User: The target is a bacterial putative pre-16S rRNA nuclease, possibly one domain of it: MKYLGIDFGLKKVGIAVSEGALAEPFRVIRYKDINTLIGQLIKIIKEEEIEKVVVGVSEGEMGRKSKEFGLSLKKVIDLSVENYDETLSTWEAQKLSIEGGVGRKKRHQFEDAFAASLVLQSYLDNKKNV

The starting design is a 65-residue minibinder: QSRMERIRKFYVQVAREAKASGDRDIFDRGMATLRRALEEMADYPDDPELRRIARRARRALAELQ

A model of the two together, with the target as the first chain:
Amino acid sequence: MKYLGIDFGLKKVGIAVSEGALAEPFRVIRYKDINTLIGQLIKIIKEEEIEKVVVGVSEGEMGRKSKEFGLSLKKVIDLSVENYDETLSTWEAQKLSIEGGVGRKKRHQFEDAFAASLVLQSYLDNKKNV
Amino acid sequence: QSRMERIRKFYVQVAREAKASGDRDIFDRGMATLRRALEEMADYPDDPELRRIARRARRALAELQ
């Protein structure tokens, strides 16, 4: 089964893909308009032959926005969209600082697509244990 | 396959950076995923490219532990 993992953000989203048990980073999409973002995701889903979408959900306002995004996506695609509750505390703090309009801090460890890959990998690992 | 090499490189990078920053949770997850990749590659013992990738993955695991 082919999965698409999404790490939703206010100005950009990280995307990961999986062809089974192993996730890898795929792309970062920067967007101004949510409908344009959804249109680009529909193209990726078709091109990559994705069968299921996993949306990473954290606590708080970002988590609520991620859930709203997942519902919007589910309305326009004929695929399963599942929320997965995973918090990458350090990564989330760095992401919120960048998206809050503060000047970019030097990132040393993870790109936005890397976070999506870690979230998708966690989902795949937990699904296997259930 | 080049997909498996991308996966090996990515999770080695994850584990290395997590070790350097002291993020034990992310480090353990990167190491576990490298071991998972080794298990998957073991299903194709006659593939010379996967054997090379697996050797590099085992070396990285030994180094990072």

Where do they meet?

Advisor: On binder helix 1, Phe10 lies against target Pro25, Phe114 and Ser117, while Tyr11 hydrogen-bonds to the target's Ala23 backbone, Ser117 and Gln121. Binder Met4, Ile7 and Arg36 gather around target Leu22, and binder Arg6 and Arg29 form salt bridges with target Glu24 and Glu86, respectively. All structures and binding effects here are computed, not measured. Each variant is built on and compared with the template, the best design so far, which changes only when a variant improves on it.

User: What does Phe10Gln/Val14Ile do to the binder?

Advisor: Predicted binding is greatly reduced. Glutamine puts a polar amide where a ring covered target Pro25 and Phe114, and isoleucine adds bulk against target Leu118. Lost hydrophobic packing is a plausible cause, but the variant has no reliable pose to show it.

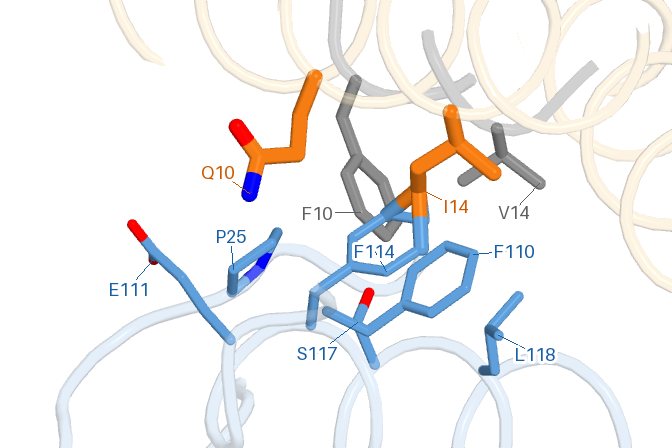
Phe10Gln/Val14Ile near target Pro25, Phe114 and Leu118, with old side chains gray, new ones orange and target residues blue. Each close-up shows one of several predicted models, with close polar atoms joined by dashes; the text follows the consensus of the predictions, so the two can differ.

User: What about Arg3Tyr/Gln13Phe/Ile26Tyr?

Advisor: Predicted affinity decreases sharply. Binder Gln13 rested on target Phe114, while binder Arg3 and Ile26 only grazed the surface. Three aromatic rings may be hard to accommodate, though where they would sit is uncertain.

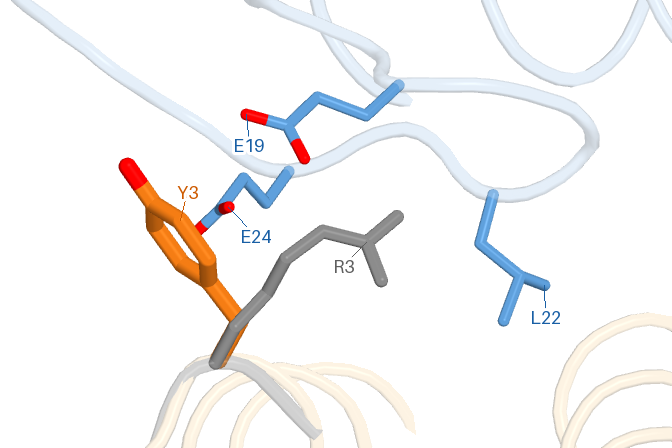
Arg3Tyr overlaid on the template pose, beside target Glu19, Leu22 and Glu24.

User: And Arg6Asn/Glu17Leu?

Advisor: The pair is predicted to be deleterious. Short, neutral asparagine cannot keep the salt bridge to target Glu24. Binder Glu17 had no stable contact, so the bridge is the likelier explanation, although the new contacts are unresolved.

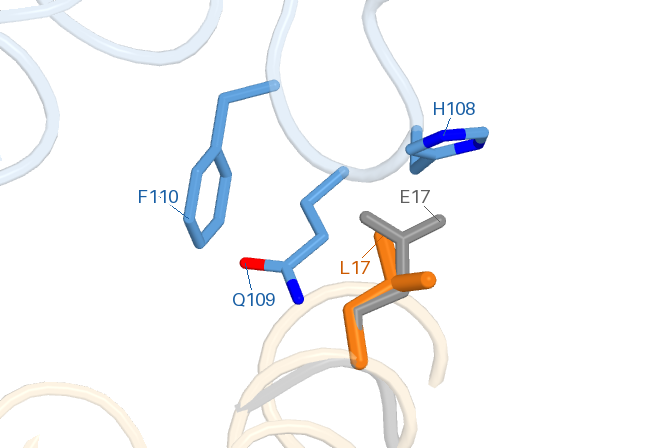
Glu17Leu on the template pose, near target His108, Gln109 and Phe110.

User: How does Tyr11Ile/Ser21Gln fare?

Advisor: It is predicted to be strongly deleterious. Isoleucine has neither tyrosine's reach nor a group that could hydrogen-bond to target Ala23, Ser117 or Gln121. That probably matters more than replacing binder Ser21, which had no lasting partner, but no dependable pose confirms it.

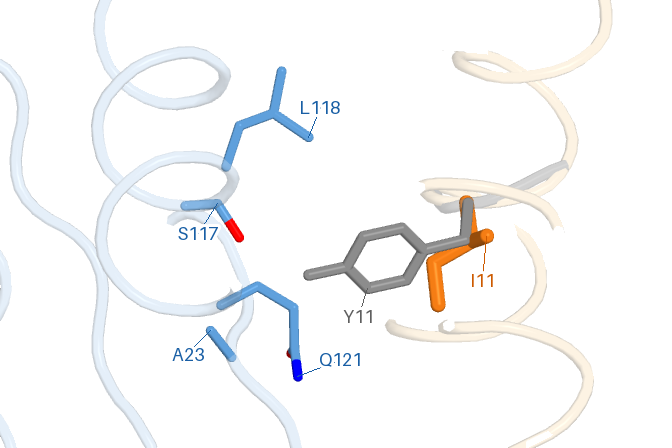
Tyr11Ile on the template pose, among target Ala23, Ser117, Leu118 and Gln121.

User: What happens with Gln13Glu/Val14Phe/Glu17His?

Advisor: Predicted binding is reduced. These helix 1 replacements put a charge where binder Gln13 met target Phe114, and a large ring where binder Val14 met target Leu118. Crowding is possible, but the variant cannot be placed with confidence.

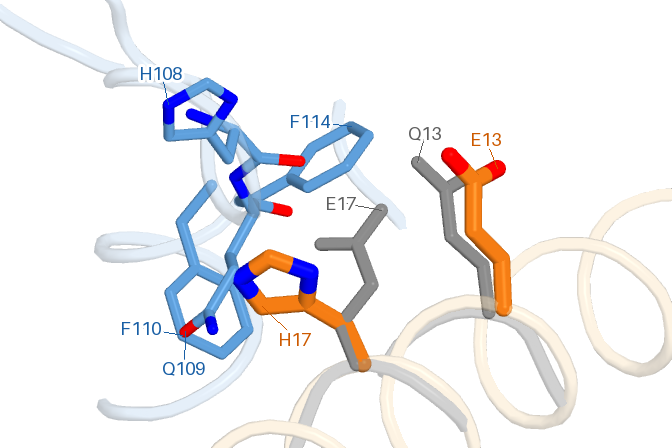
Glu17His and Gln13Glu on the template pose, near target His108, Phe110 and Phe114.

User: What about Lys19Arg/Arg36Lys/Arg59Ala?

Advisor: Predicted binding is improved, and this variant becomes the template. On binder helix 2, Arg36 lay against target Leu22, whereas Lys36 forms a salt bridge with target Asp125. Binder Ile26 also settles onto target Leu118. Binder positions 19 and 59 make no steady contact before or after, so the new charge pair is the likeliest contributor, though it is not tested alone.

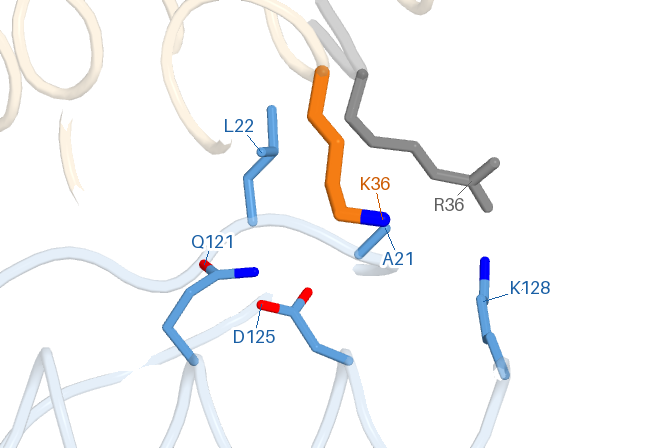
Arg36Lys with target Leu22, Gln121 and Asp125.

User: What does Phe10Leu/Tyr11Arg do?

Advisor: Predicted affinity decreases steeply. Leucine offers less surface to target Pro25 and Phe114, and arginine brings a flexible, charged chain where tyrosine bonded to target Ala23 and Gln121. The resulting geometry is uncertain, but this patch may prefer flat rings.

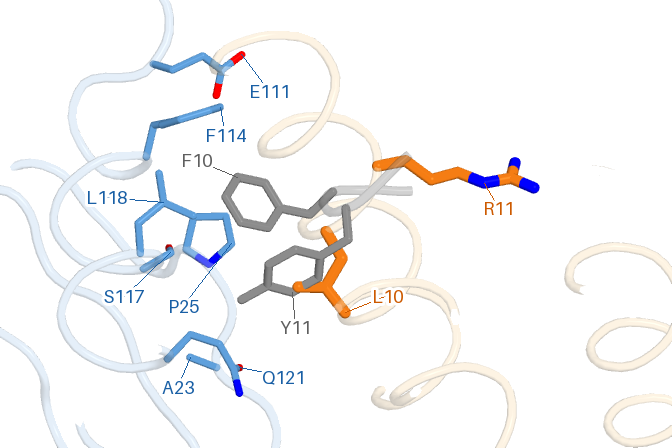
Phe10Leu/Tyr11Arg on the template pose, with target Ala23, Pro25, Phe114 and Gln121.

User: And Val14Met/Ile26Leu?

Advisor: There is a large reduction in predicted binding. In the template, binder Val14 touches target Phe114, and binder Ile26 touches target Trp91 and Leu118. Both replacements stay hydrophobic but lose beta branching, so shape may matter. Without a trustworthy pose, the contacts cannot settle it.

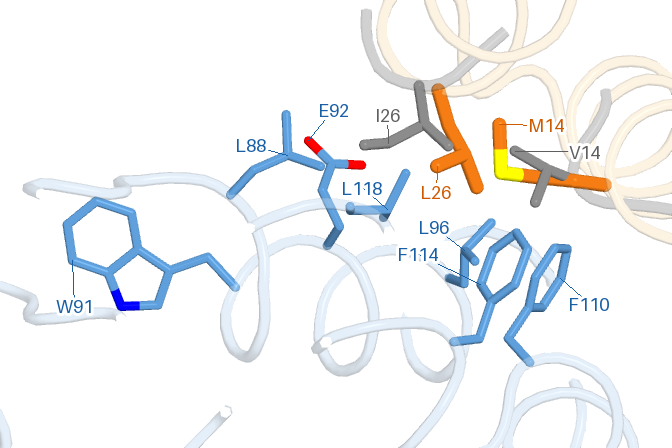
Val14Met/Ile26Leu near target Trp91, Phe114 and Leu118.

User: How does Phe10Tyr/Arg29Val compare?

Advisor: Predicted binding is much reduced, and the binder shifts. Its Tyr10 keeps target Pro25 and Phe114 but loses Ser117. Its Val29 lies against target Trp91, Gln94, Phe114 and Leu118, giving up arginine's salt bridge to Glu86 and hydrogen bond to the Leu118 backbone. Binder Tyr11 also loses its bond to target Gln121, and binder Ile26 moves to target Ile98. The new packing apparently cannot repay the lost polar contacts.

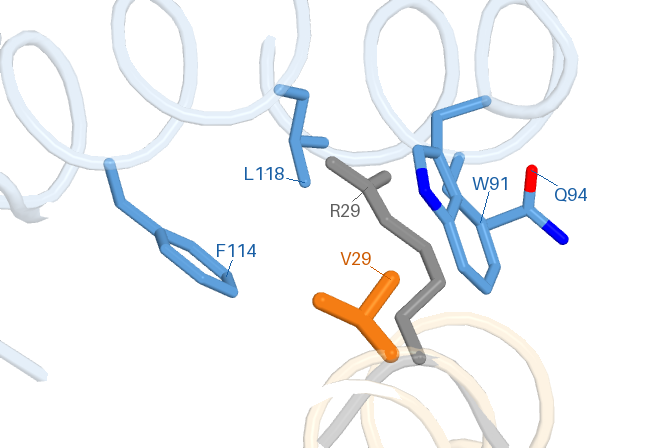
Arg29Val with the old binder laid onto the new pose, near target Trp91, Gln94, Phe114 and Leu118.

User: What about Phe10Asn/Tyr11Glu/Ile26Val?

Advisor: The combination is predicted to be highly deleterious. Both rings facing target Ala23 and Pro25 give way to smaller polar groups, and valine shortens the side chain that reached target Leu118. No clear pose emerges, plausibly because so much nonpolar surface is gone.

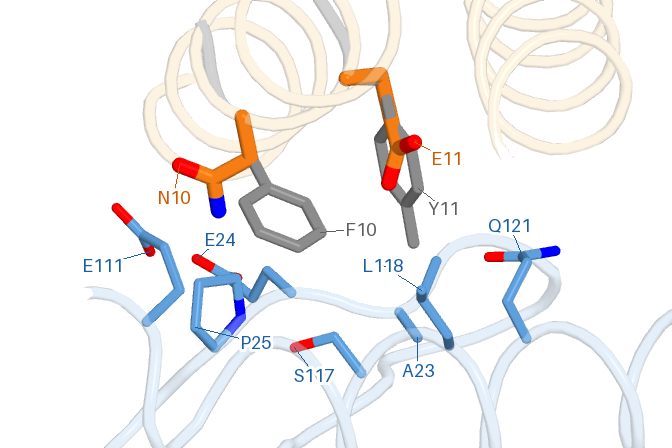
Phe10Asn and Tyr11Glu on the template pose, by target Ala23, Pro25, Ser117 and Gln121.

User: And Phe10Val/Ile26Phe?

Advisor: Predicted affinity decreases greatly. Valine is probably too short to span target Pro25 and Phe114, while phenylalanine may crowd target Trp91 and Leu118. The arrangement is unresolved, and the two effects cannot be separated.

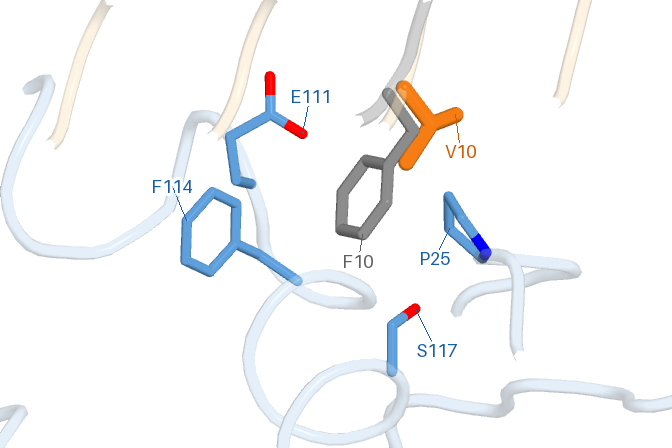
Phe10Val on the template pose, facing target Pro25, Phe114 and Ser117.

User: What comes of Ile7Phe/Ile26Tyr/Thr33Phe?

Advisor: Predicted binding falls far below the template's. The original side chains meet target Leu22, the Trp91 and Leu118 pair, and Gln121, respectively. Enlarging all three could hold the binder's helices off the surface, though no reliable model shows this.

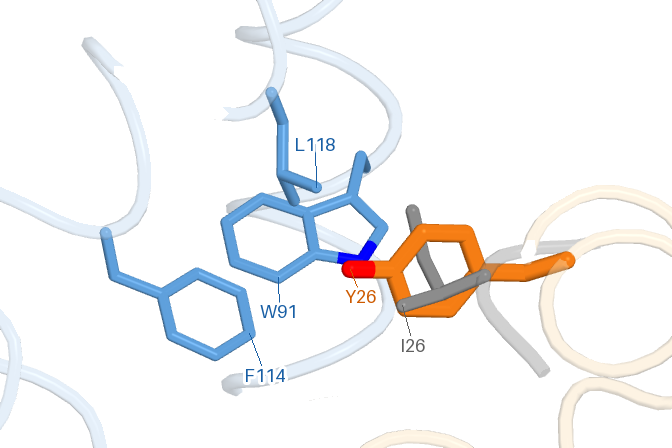
Ile26Tyr on the template pose, beside target Trp91, Phe114 and Leu118.

User: What does Tyr11Phe/Val14Ala do?

Advisor: It is predicted to be severely deleterious. Phenylalanine keeps the ring but lacks the hydroxyl that bonded to target Ala23 and Gln121, and alanine trims the side chain touching target Phe114. Either loss could be responsible, and the new contacts are uncertain.

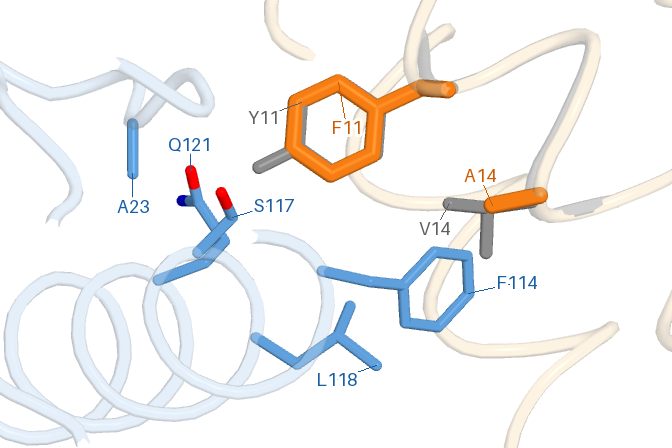
Tyr11Phe/Val14Ala on the template pose, with target Ala23, Phe114 and Gln121.

User: And Tyr11Trp/Asp25Arg?

Advisor: Predicted affinity increases greatly, and both replacements join the template. Binder Trp11 keeps the hydrogen bond to the target's Ala23 backbone and, though it loses the one to Gln121, nestles against Ala23, Ser117, Leu118 and Gln121. Indole combines a hydrogen-bond donor with a broader ring, which seems to suit this patch. Binder Asp25 had no stable partner and Arg25 only brushes target Thr90, so tryptophan is the likelier cause, though it is not isolated.

Nearby, binder Ile7 gains target Glu24, binder Ile26 trades target Trp91 for Gln94, and binder Arg29 gains target Gln121 while losing its bond to the Leu118 backbone.

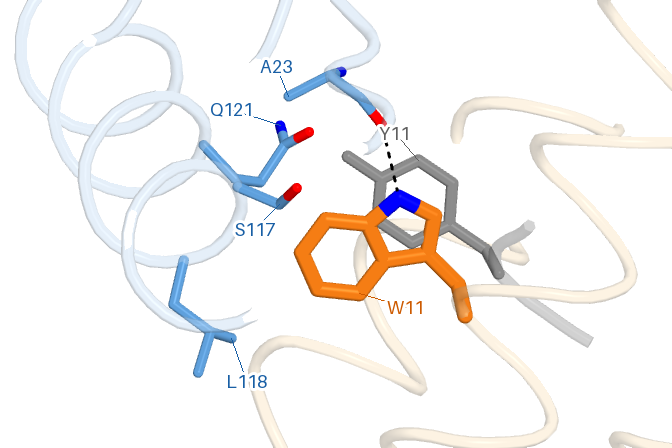
Tyr11Trp among target Ala23, Ser117, Leu118 and Gln121.

User: How does Arg3Phe/Gln13Trp/Thr33Gln fare?

Advisor: Predicted binding is sharply reduced. In this template, binder Arg3 hydrogen-bonds to the backbone of target Glu19, which a phenyl ring cannot do. Glutamine may also fit poorly where threonine met target Gln121, while binder Gln13 had no steady contact to lose. The variant's placement is unclear.

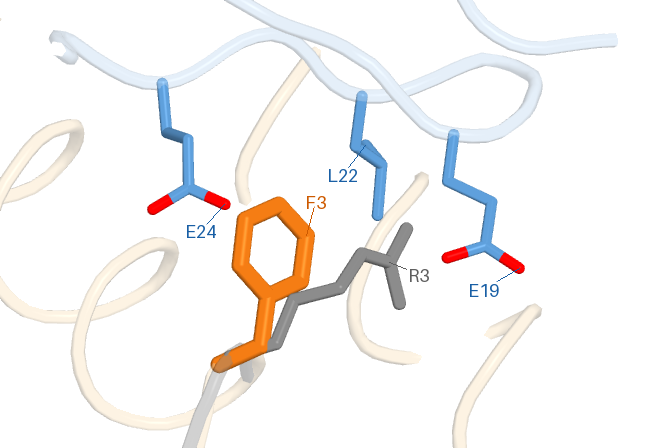
Arg3Phe on the template pose, near target Glu19, Leu22 and Glu24.

User: What about Arg6Ala/Ser21Leu/Ile26Trp?

Advisor: A large decrease in affinity is predicted. Alanine removes the charge that paired with target Glu24, and tryptophan may overfill isoleucine's place against target Gln94 and Leu118. Binder Ser21 only skimmed target Ser97. With no convincing pose, these explanations remain tentative.

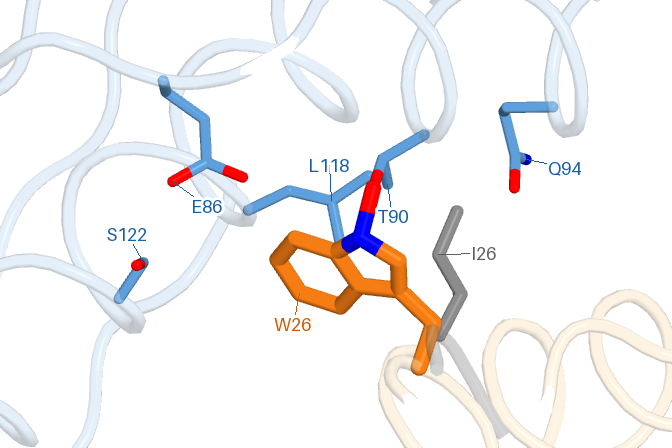
Ile26Trp near target Thr90, Gln94 and Leu118.

User: And Gln13Glu/Glu17Leu?

Advisor: Predicted binding is essentially unchanged, so the template stays. Binder position 13 has no stable contact either way. Binder Leu17 rests on target Val102, which glutamate only grazed, without evident benefit. Both replacements appeared in earlier deleterious variants, hinting that their companions were responsible there, although the template was different.

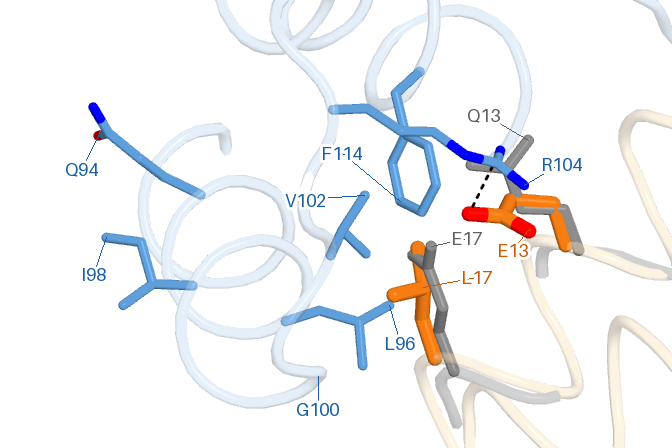
Gln13Glu/Glu17Leu with target Ile98, Val102 and Phe114.

User: What happens with Asp23Ala/Arg29Phe/Ala37Gly?

Advisor: The set is predicted to be strongly deleterious. Phenylalanine cannot reproduce arginine's salt bridge to target Glu86 or its hydrogen bond to Ser122. Glycine removes a methyl group that touched target Leu22 and may loosen binder helix 2. Asp23, in a binder loop, hardly reached target Gln94. The new contacts cannot be assigned reliably.

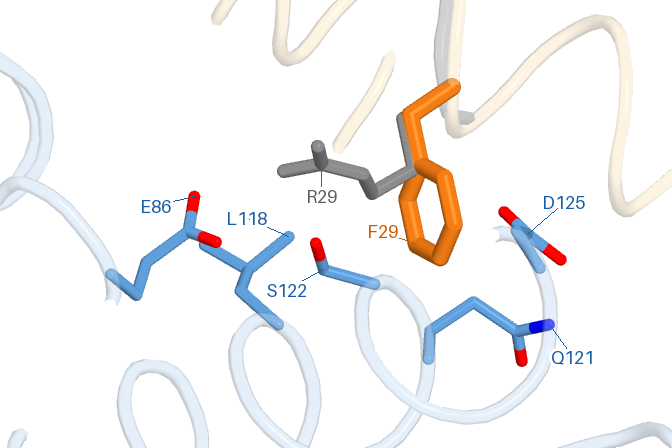
Arg29Phe on the template pose, beside target Glu86, Gln121 and Ser122.

User: Which design comes out best overall?

Advisor: The one carrying Tyr11Trp/Lys19Arg/Asp25Arg/Arg36Lys/Arg59Ala, which has a confidently modelled interface and greatly improved predicted binding over the start: QSRMERIRKFWVQVAREARASGDRRIFDRGMATLRKALEEMADYPDDPELRRIARRARAALAELQ

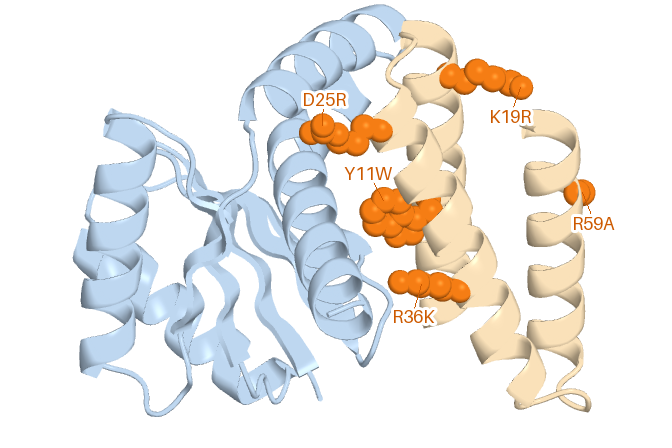
The whole final complex, with the target pale blue, the binder pale orange and side chains that differ from the start as orange spheres.

User: What does this target want from a binder?

Advisor: The predictions favor two aromatic anchors on helix 1: phenylalanine at position 10 against target Pro25, Phe114 and Ser117, and tryptophan at 11, donating a hydrogen bond to the target's Ala23 backbone. Around them, binder Met4, Ile7 and Ala37 give target Leu22 a nonpolar cover, binder Ile26 meets target Gln94 and Leu118, and the binder's compact Thr33 meets target Gln121. Positive side chains at binder positions 6, 29 and 36 pair with target Glu24, Glu86 and Asp125, and binder Arg3 reaches the backbone of target Glu19.

Because the replacements come in groups, single-position lessons are inferences. Still, the predictions favor keeping Val14 and Ile26 in the binder, and argue against losing either anchor ring, removing the donor at 11, neutralizing 6 or 29, or forcing aromatic bulk into 26.